The target is a VapC family toxin from Arsenicicoccus, part of a type II toxin-antitoxin system, and the sequence used here may be just one domain of it.

Target sequence: MNEVFVDSAVPLLAAGGAHRLRAASREVMAAVAAGSVRMHASVEMLQEFTHHRMRMGAVPEALLDARDLADMTVVHAFDLEVWQEATRLMQVSAIRGRDAVHAATALLAGFDEIISPDTDFVDVPGLRRIHPADWPAS

Starting design, a 79-residue minibinder: PKFRSRGEEIAYYAREREVYAPKLERALARVRKSPRPSPMAIFRLEFLASQLHMAALGHLASLRLVAEARRVLRELARR

The predicted pose of the binder on its target:
């Protein structure tokens, strides 16, 4: 089974309103749902998803969506080791904030790719950004 | 559930898939026809159906899979 690491943009775009990347993001989520790939993410992905969905709609619906997403995801903890790796990445690249947590989590989990439309993942040592519109990458 | 062999486990998931796959398909149809279909609920139902299929083929082992399918179907009935 193929495995992928994502940030929160993928499920947010897939669940959200009209956006030029919604269809591509939904294709990633559809592959996960079909069992073609196993989806990995930082727990920070779930926190971001939950936050943004709550701001966009009713709290009960947002929490149900967040639980459904969590149940489809291999979730990696945000612990001290992740924080240490994130700060190392911030020393050697332009990545900052929660994006550094996503990148550090992916690297520590053994991934060399992250699916995201976010250009902040460009130039992170050891990690290649795969744009959802280009997935699956060649 | 406790299993004495992997073959017994696979047979269990095959039987449970016969029960739950039609229920998941009906729930999917209902969600897709709703006025505001939740994309995440659709993905979750599809995910459960694929997991049951893989478990029945011996490609997945998950002790809570049938309980999760039952729980999700109950939750969607309340939405």

The site on the toxin is almost entirely helical. It has a hydrophobic patch, including Ala15, Met29, Ala30, Ala33, Ala34, Phe49, Leu69 and Met72, bordered by the acidic Asp65, Asp68 and Asp71. The binder meets it mainly with helix 2, where Met40, Phe43 and Phe47 cover the patch and Arg44 reaches the acids.

All structures and changes in binding here are predicted, not measured. Each design adds mutations to the template, meaning the best design so far, and is compared with it.

Binding with R44Y and E46Q is predicted to worsen sharply. In the template, the binder's Arg44 lies against the target's Asp68 and forms a salt bridge with Asp71, while its Glu46 only grazes the target's Ala33. Each mutation removes a charge from helix 2, but the variant cannot be placed reliably on the target, so neither can be singled out.

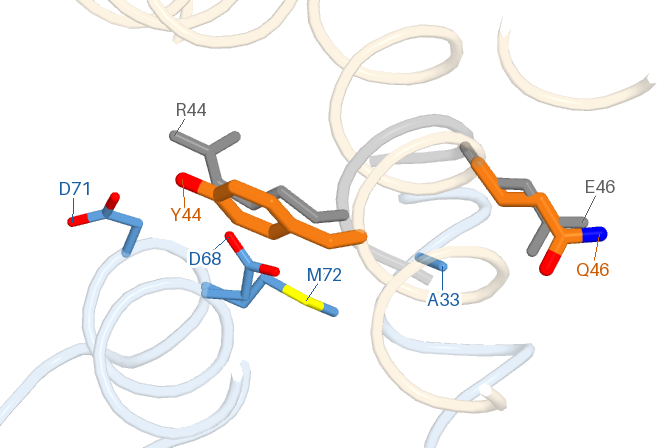
R44Y and E46Q overlaid on the template's pose near target Ala33, Asp68 and Asp71, with old side chains gray, new ones orange and target residues blue. Here and below, any dashes link polar atoms that lie close in one sampled model; the text counts only contacts that most of the models share.

In silico, Y13R with R44Y should greatly lower affinity for the target. The binder's Tyr13, in helix 1, has no lasting contact to lose, and again no dependable complex emerges. The shared mutation suggests that this template tolerates losing the Arg44 salt bridge poorly.

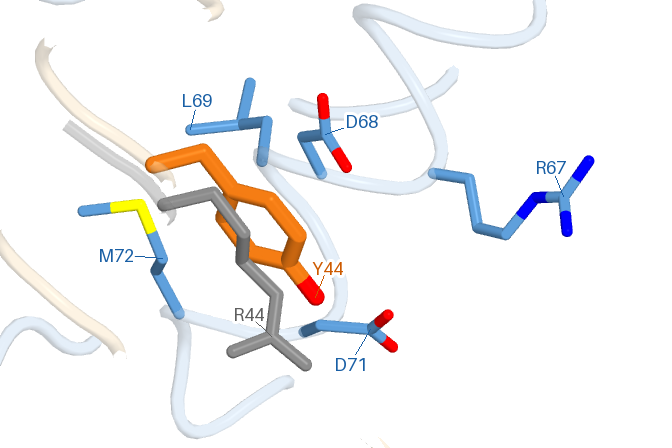
R44Y overlaid on the template's pose, beside target Asp68, Asp71 and Met72.

If F47W and S50G are introduced, the predicted verdict is a large loss of binding. The binder's Phe47 rests on the target's Ala33 and Met72, and its Ser50 hydrogen-bonds to the backbone of that same Ala33. Tryptophan needs more room, while glycine gives up the hydroxyl and tends to loosen a helix. Either could explain why the variant finds no clear position.

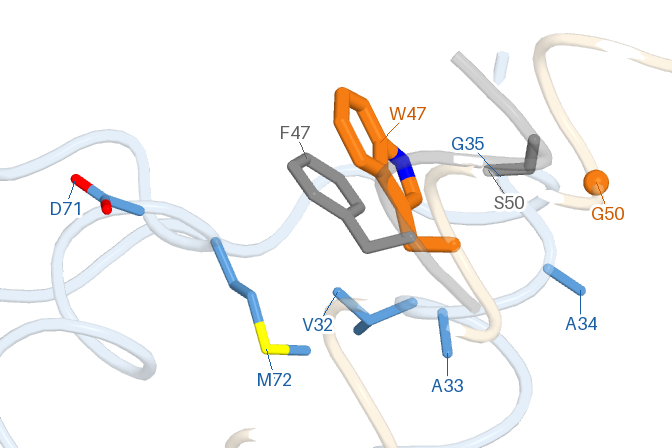
F47W and S50G near target Ala33, Ala34 and Met72.

The F47E and R79M variant, set against the template, is predicted to be a far weaker binder, with no trustworthy pose. The binder's last residue, Arg79, only brushes the target's Leu64. The likelier problem is Glu47, which would bring a negative charge to a nonpolar spot.

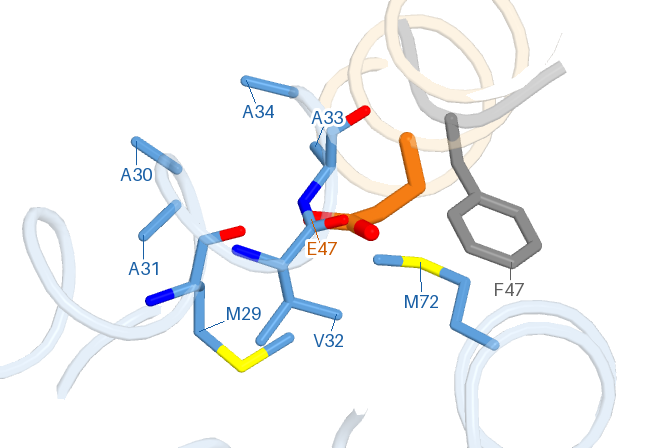
F47E overlaid on the template's pose, near target Ala33 and Met72.

The variant with R44Y and F47N is also computed to bind far more weakly than the template. It gives up both the salt bridge to the target's Asp71 and the ring covering the target's Ala33 and Met72, where a small, polar asparagine is probably a poor substitute. Its placement is too uncertain to show new contacts.

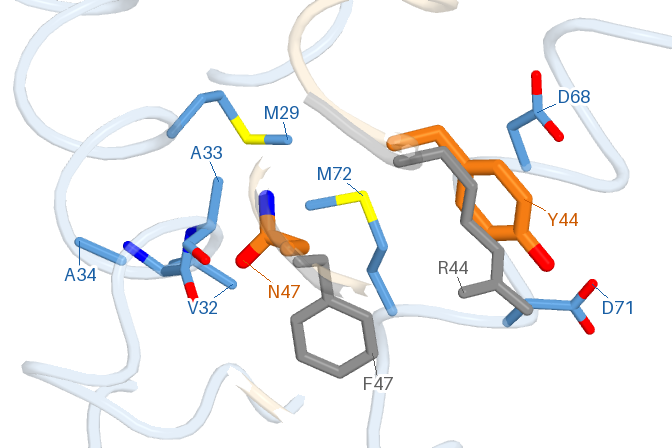
R44Y and F47N overlaid on the template's pose, with target Ala33, Asp68, Asp71 and Met72.

Binding with M40F and F47Y is expected to fall steeply. The binder's Met40 nestles among the target's Met29, Phe49, Asp65, Asp68 and Leu69, where a rigid ring may fit less easily than a flexible chain. Tyr47, meanwhile, adds a hydroxyl to a hydrophobic contact. Without a credible complex, both explanations remain guesses.

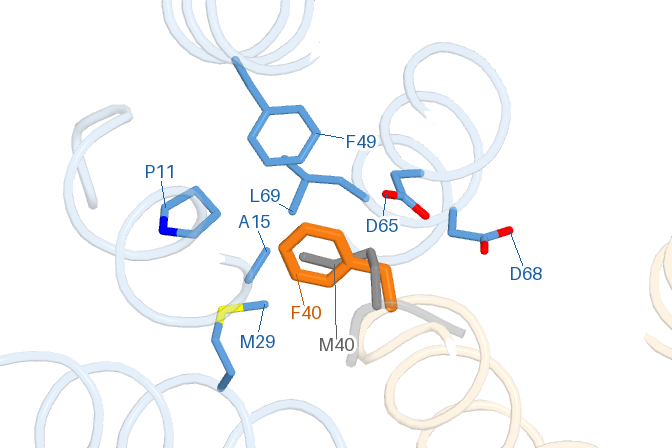
M40F among target Met29, Phe49, Asp65 and Leu69.

In silico, R44K with F47L should cut affinity drastically. These are conservative mutations: lysine keeps the charge facing the target's Asp71, and leucine keeps a hydrophobic group facing its Ala33 and Met72. Yet no settled binding mode appears, which suggests that shape matters at one or both positions.

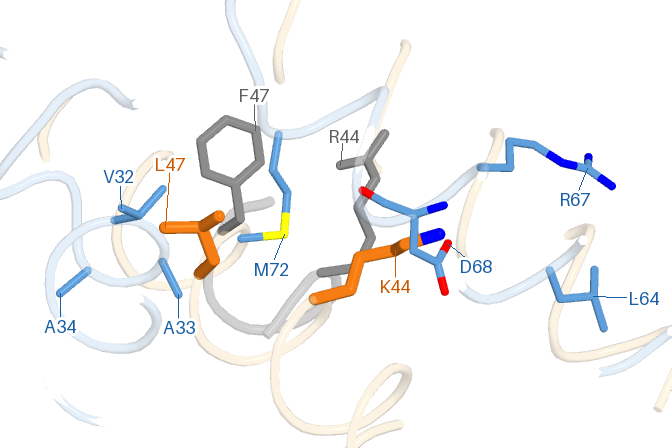
R44K and F47L overlaid on the template's pose, near target Ala33, Asp68 and Met72.

With R44N and S50P, the predicted verdict is severe impairment, and the variant's position is unresolved. Asparagine is neutral and much shorter than the arginine that reaches the target's Asp71. Proline removes the hydroxyl of the binder's Ser50 and may also kink helix 2.

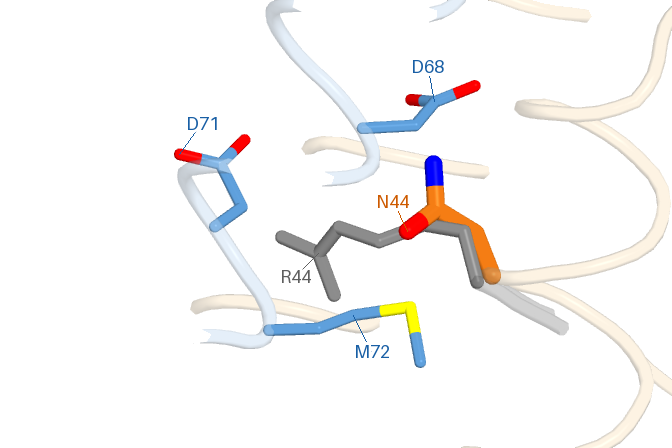
R44N overlaid on the template's pose, facing target Asp68, Asp71 and Met72.

Set against the template, the R36K and E46Q variant is predicted to be a far stronger binder. Binder position 36, in a loop, has no stable target contact as either residue. Gln46 now rests against the target's Ala33, which the glutamate hardly reached, perhaps because a neutral amide is easier to bring against a nonpolar surface.

The interface changes elsewhere too. In helix 1, the binder's Lys23 and Arg30 form salt bridges with the target's Asp71 and Asp68, respectively, and the binder's Met40 gains contact with the target's Met72. In helix 3, the binder's Glu75 loses its salt bridge to the target's Arg67, while the binder's Arg71 no longer crowds that like charge. The credit cannot be divided between the mutations, and both pass into the new template.

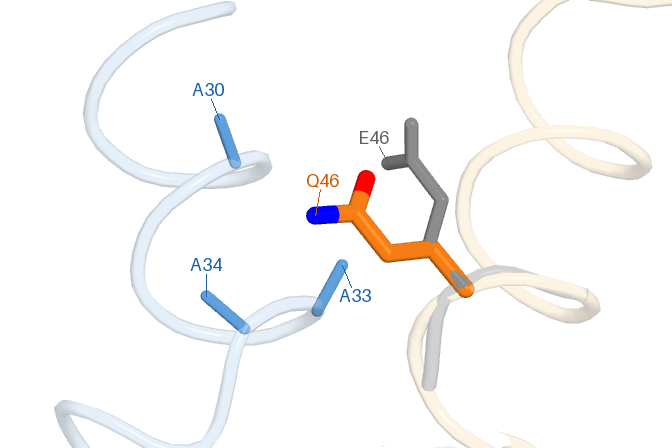
E46Q beside target Ala30, Ala33 and Ala34.

The R30S and F47T variant is modelled as a far weaker binder than this new template. Serine cannot keep the salt bridge from the binder's Arg30 to the target's Asp68. Threonine offers the target's Ala33 and Met72 less surface than phenylalanine and is a poorer helix former. No convincing complex is found.

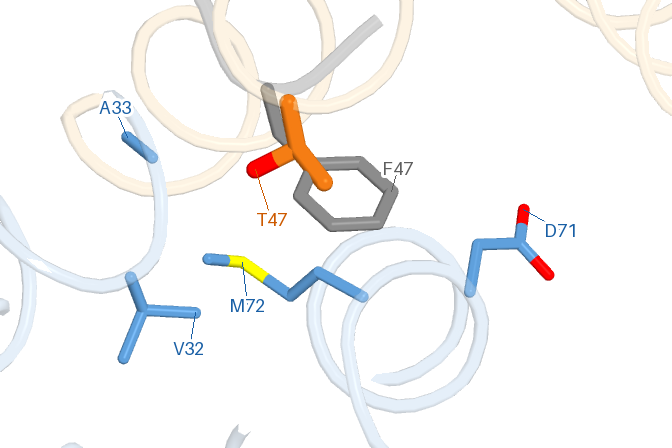
F47T near target Ala33 and Met72.

Binding with A41V and F43V is predicted to drop heavily, leaving no well-defined pose. The binder's Ala41 only skims the target's Asp68, but its Phe43 spans the target's Arg26, Met29, Ala30, Ala33 and Met72. Valine probably cannot cover that area, and adding β-branched residues so close together may strain helix 2.

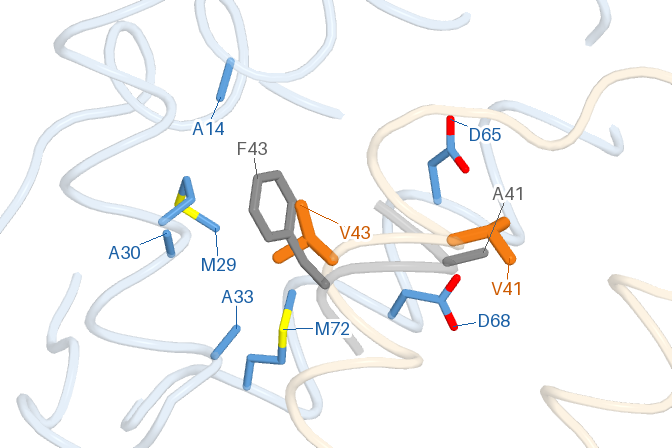
F43V and A41V with target Met29, Ala33, Asp68 and Met72.

In silico, R32Q with R44Y should raise affinity for the target. Binder position 32, in helix 1, stays out of the interface. Arg44, which in this template forms salt bridges with the target's Asp68 and Asp71, gives way to a tyrosine that lies against both, hydrogen-bonds to Asp71 and also reaches the target's Met72. The binder's Met40 loses contact with the target's Asp68 and Met72.

Why does R44Y fare differently here? Possibly the binder's Lys23 and Arg30 now satisfy the acids, freeing position 44 for a ring that suits both polar and hydrophobic neighbors. That is only an inference, since R32Q may contribute and the earlier pairing of R44Y with E46Q did badly. Both mutations are carried into the template.

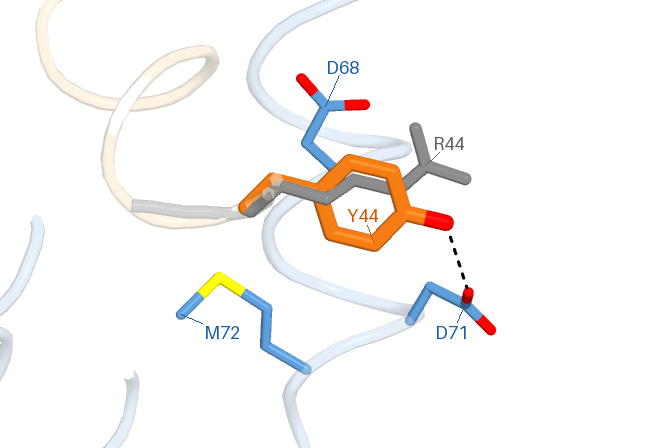
R44Y against target Asp68, Asp71 and Met72.

If S38E and F47K are introduced, the computed verdict is a major loss of binding. The binder's Ser38, just before helix 2, hydrogen-bonds to the target's Asp65. Glu38 gains a salt bridge to the target's Arg53 but sits close to the like charges of its Glu61 and Asp65. Lys47 keeps the contacts with the target's Ala33 and Met72, though it brings a charge to them. The binder's Ser50 also loses its hold on the target's Ala33 and Ala34. These costs apparently outweigh new salt bridges from the binder's Arg30 to the target's Glu61 and Asp65.

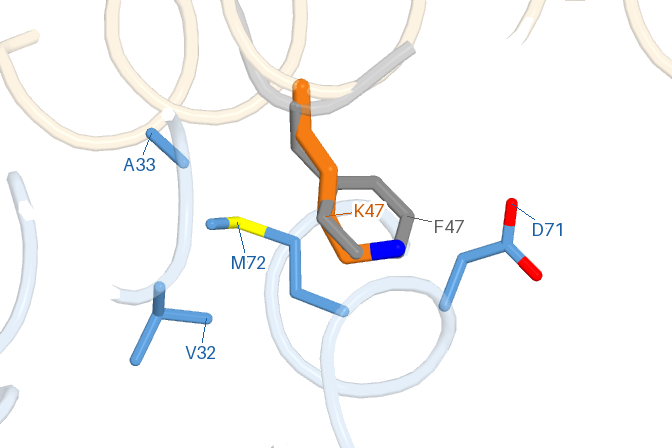
F47K near target Ala33, Asp71 and Met72.

The P35E and M40I variant is predicted to bind about as well as the template. Binder position 35 is in a loop and makes no lasting contact either way. Ile40 still touches the target's Phe49 and Asp65, trading its Met29 and Leu69 for its Ala15. The pocket seems to accept another aliphatic side chain, but with no gain the template stays as it is.

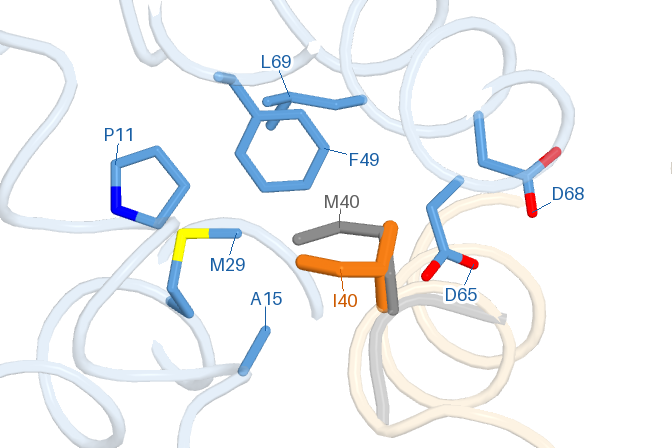
M40I among target Ala15, Met29, Phe49, Asp65 and Leu69.

The variant with Y44V and M54L is expected to be a weaker binder than the template. Binder position 54 is away from the interface. Val44 still meets the target's Asp68 and Met72 but loses Asp71 and the hydrogen bond to it, a plausible cause of the decline. Elsewhere, the binder's Ser50 slips off the target's Ala34. The binder's Arg26 and Arg30 gain salt bridges to the target's Asp71 and Glu61, although the former also nears the positive charge of the target's Arg67.

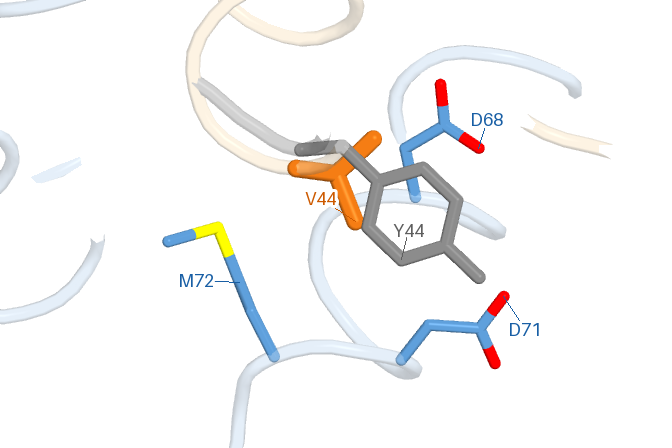
Y44V facing target Asp68, Asp71 and Met72.

Binding with K23R and F47A is predicted to worsen. The binder's Arg23 keeps the salt bridge to the target's Asp71 but not the lysine's close packing. Ala47 still touches the target's Ala33 and Met72, and it keeps the hydrogen bond to Ala33, which runs between backbones. With so few contacts changed, the loss may reflect how little surface a methyl group buries compared with a ring.

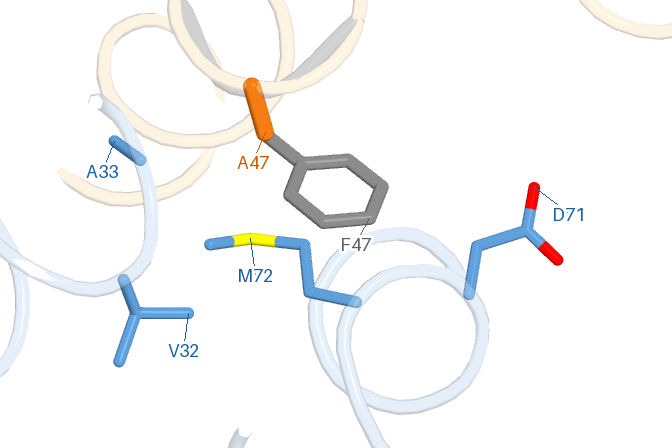
F47A near target Ala33 and Met72.

In silico, K23H with F43Y should lower affinity. The binder's His23, shorter and mostly neutral, loses the salt bridge and only just reaches the target's Asp71. Tyr43 keeps the target's Met29, Ala33 and Met72 but loses its Arg26 and Ala30, and the binder's Phe47 no longer rests on the target's Ala33. The added hydroxyl may shift the rings, though the missing salt bridge could matter as much.

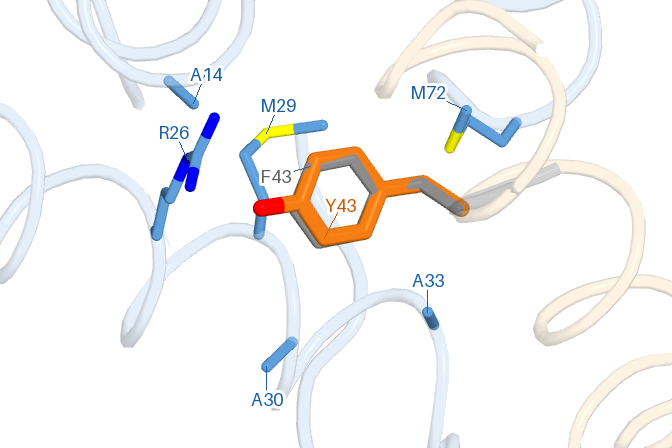
F43Y with target Arg26, Met29, Ala30, Ala33 and Met72.

The best design overall carries R32Q, R36K, R44Y and E46Q. It is predicted to bind far better than the starting design, and its interface is modelled with confidence.

Final sequence: PKFRSRGEEIAYYAREREVYAPKLERALARVQKSPKPSPMAIFYLQFLASQLHMAALGHLASLRLVAEARRVLRELARR

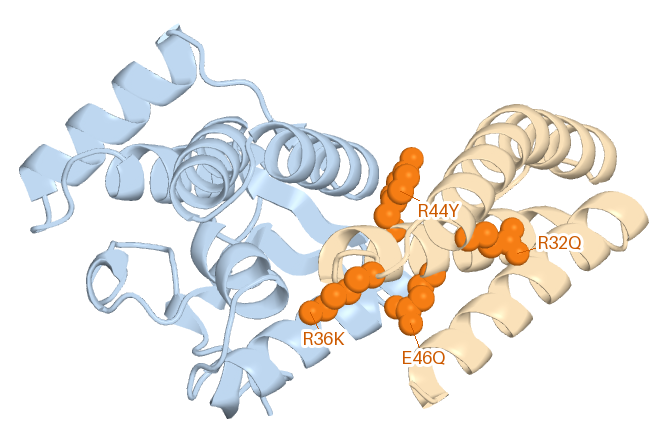
The final complex, with the target pale blue, the binder pale orange and the side chains that differ from the start as orange spheres.

For this target, the predictions favor a helix with a hydrophobic face. Phenylalanines at binder positions 43 and 47 cover the target's Ala33 and Met72, and methionine or isoleucine at 40 sits against its Phe49. Serines at binder positions 38 and 50 secure either end, hydrogen-bonding to the target's Asp65 and to the backbone of its Ala33 and Ala34. Neutral glutamine at 46 is favored in combination with lysine at 36.

Along the acidic edge, the predictions favor the binder's Lys23 and Arg30 paired with the target's Asp71 and Asp68. Position 44 seems to need a long side chain that can bond to Asp71: arginine in the starting design, or tyrosine alongside those salt bridges and R32Q.

The changes to avoid are replacing either phenylalanine, shortening position 44, putting an acid at 38 or removing the basic side chains at 23 and 30, and likewise placing glycine or proline at 50. Because the mutations always came in pairs, these are patterns in the predictions and do not establish the effect of any single residue.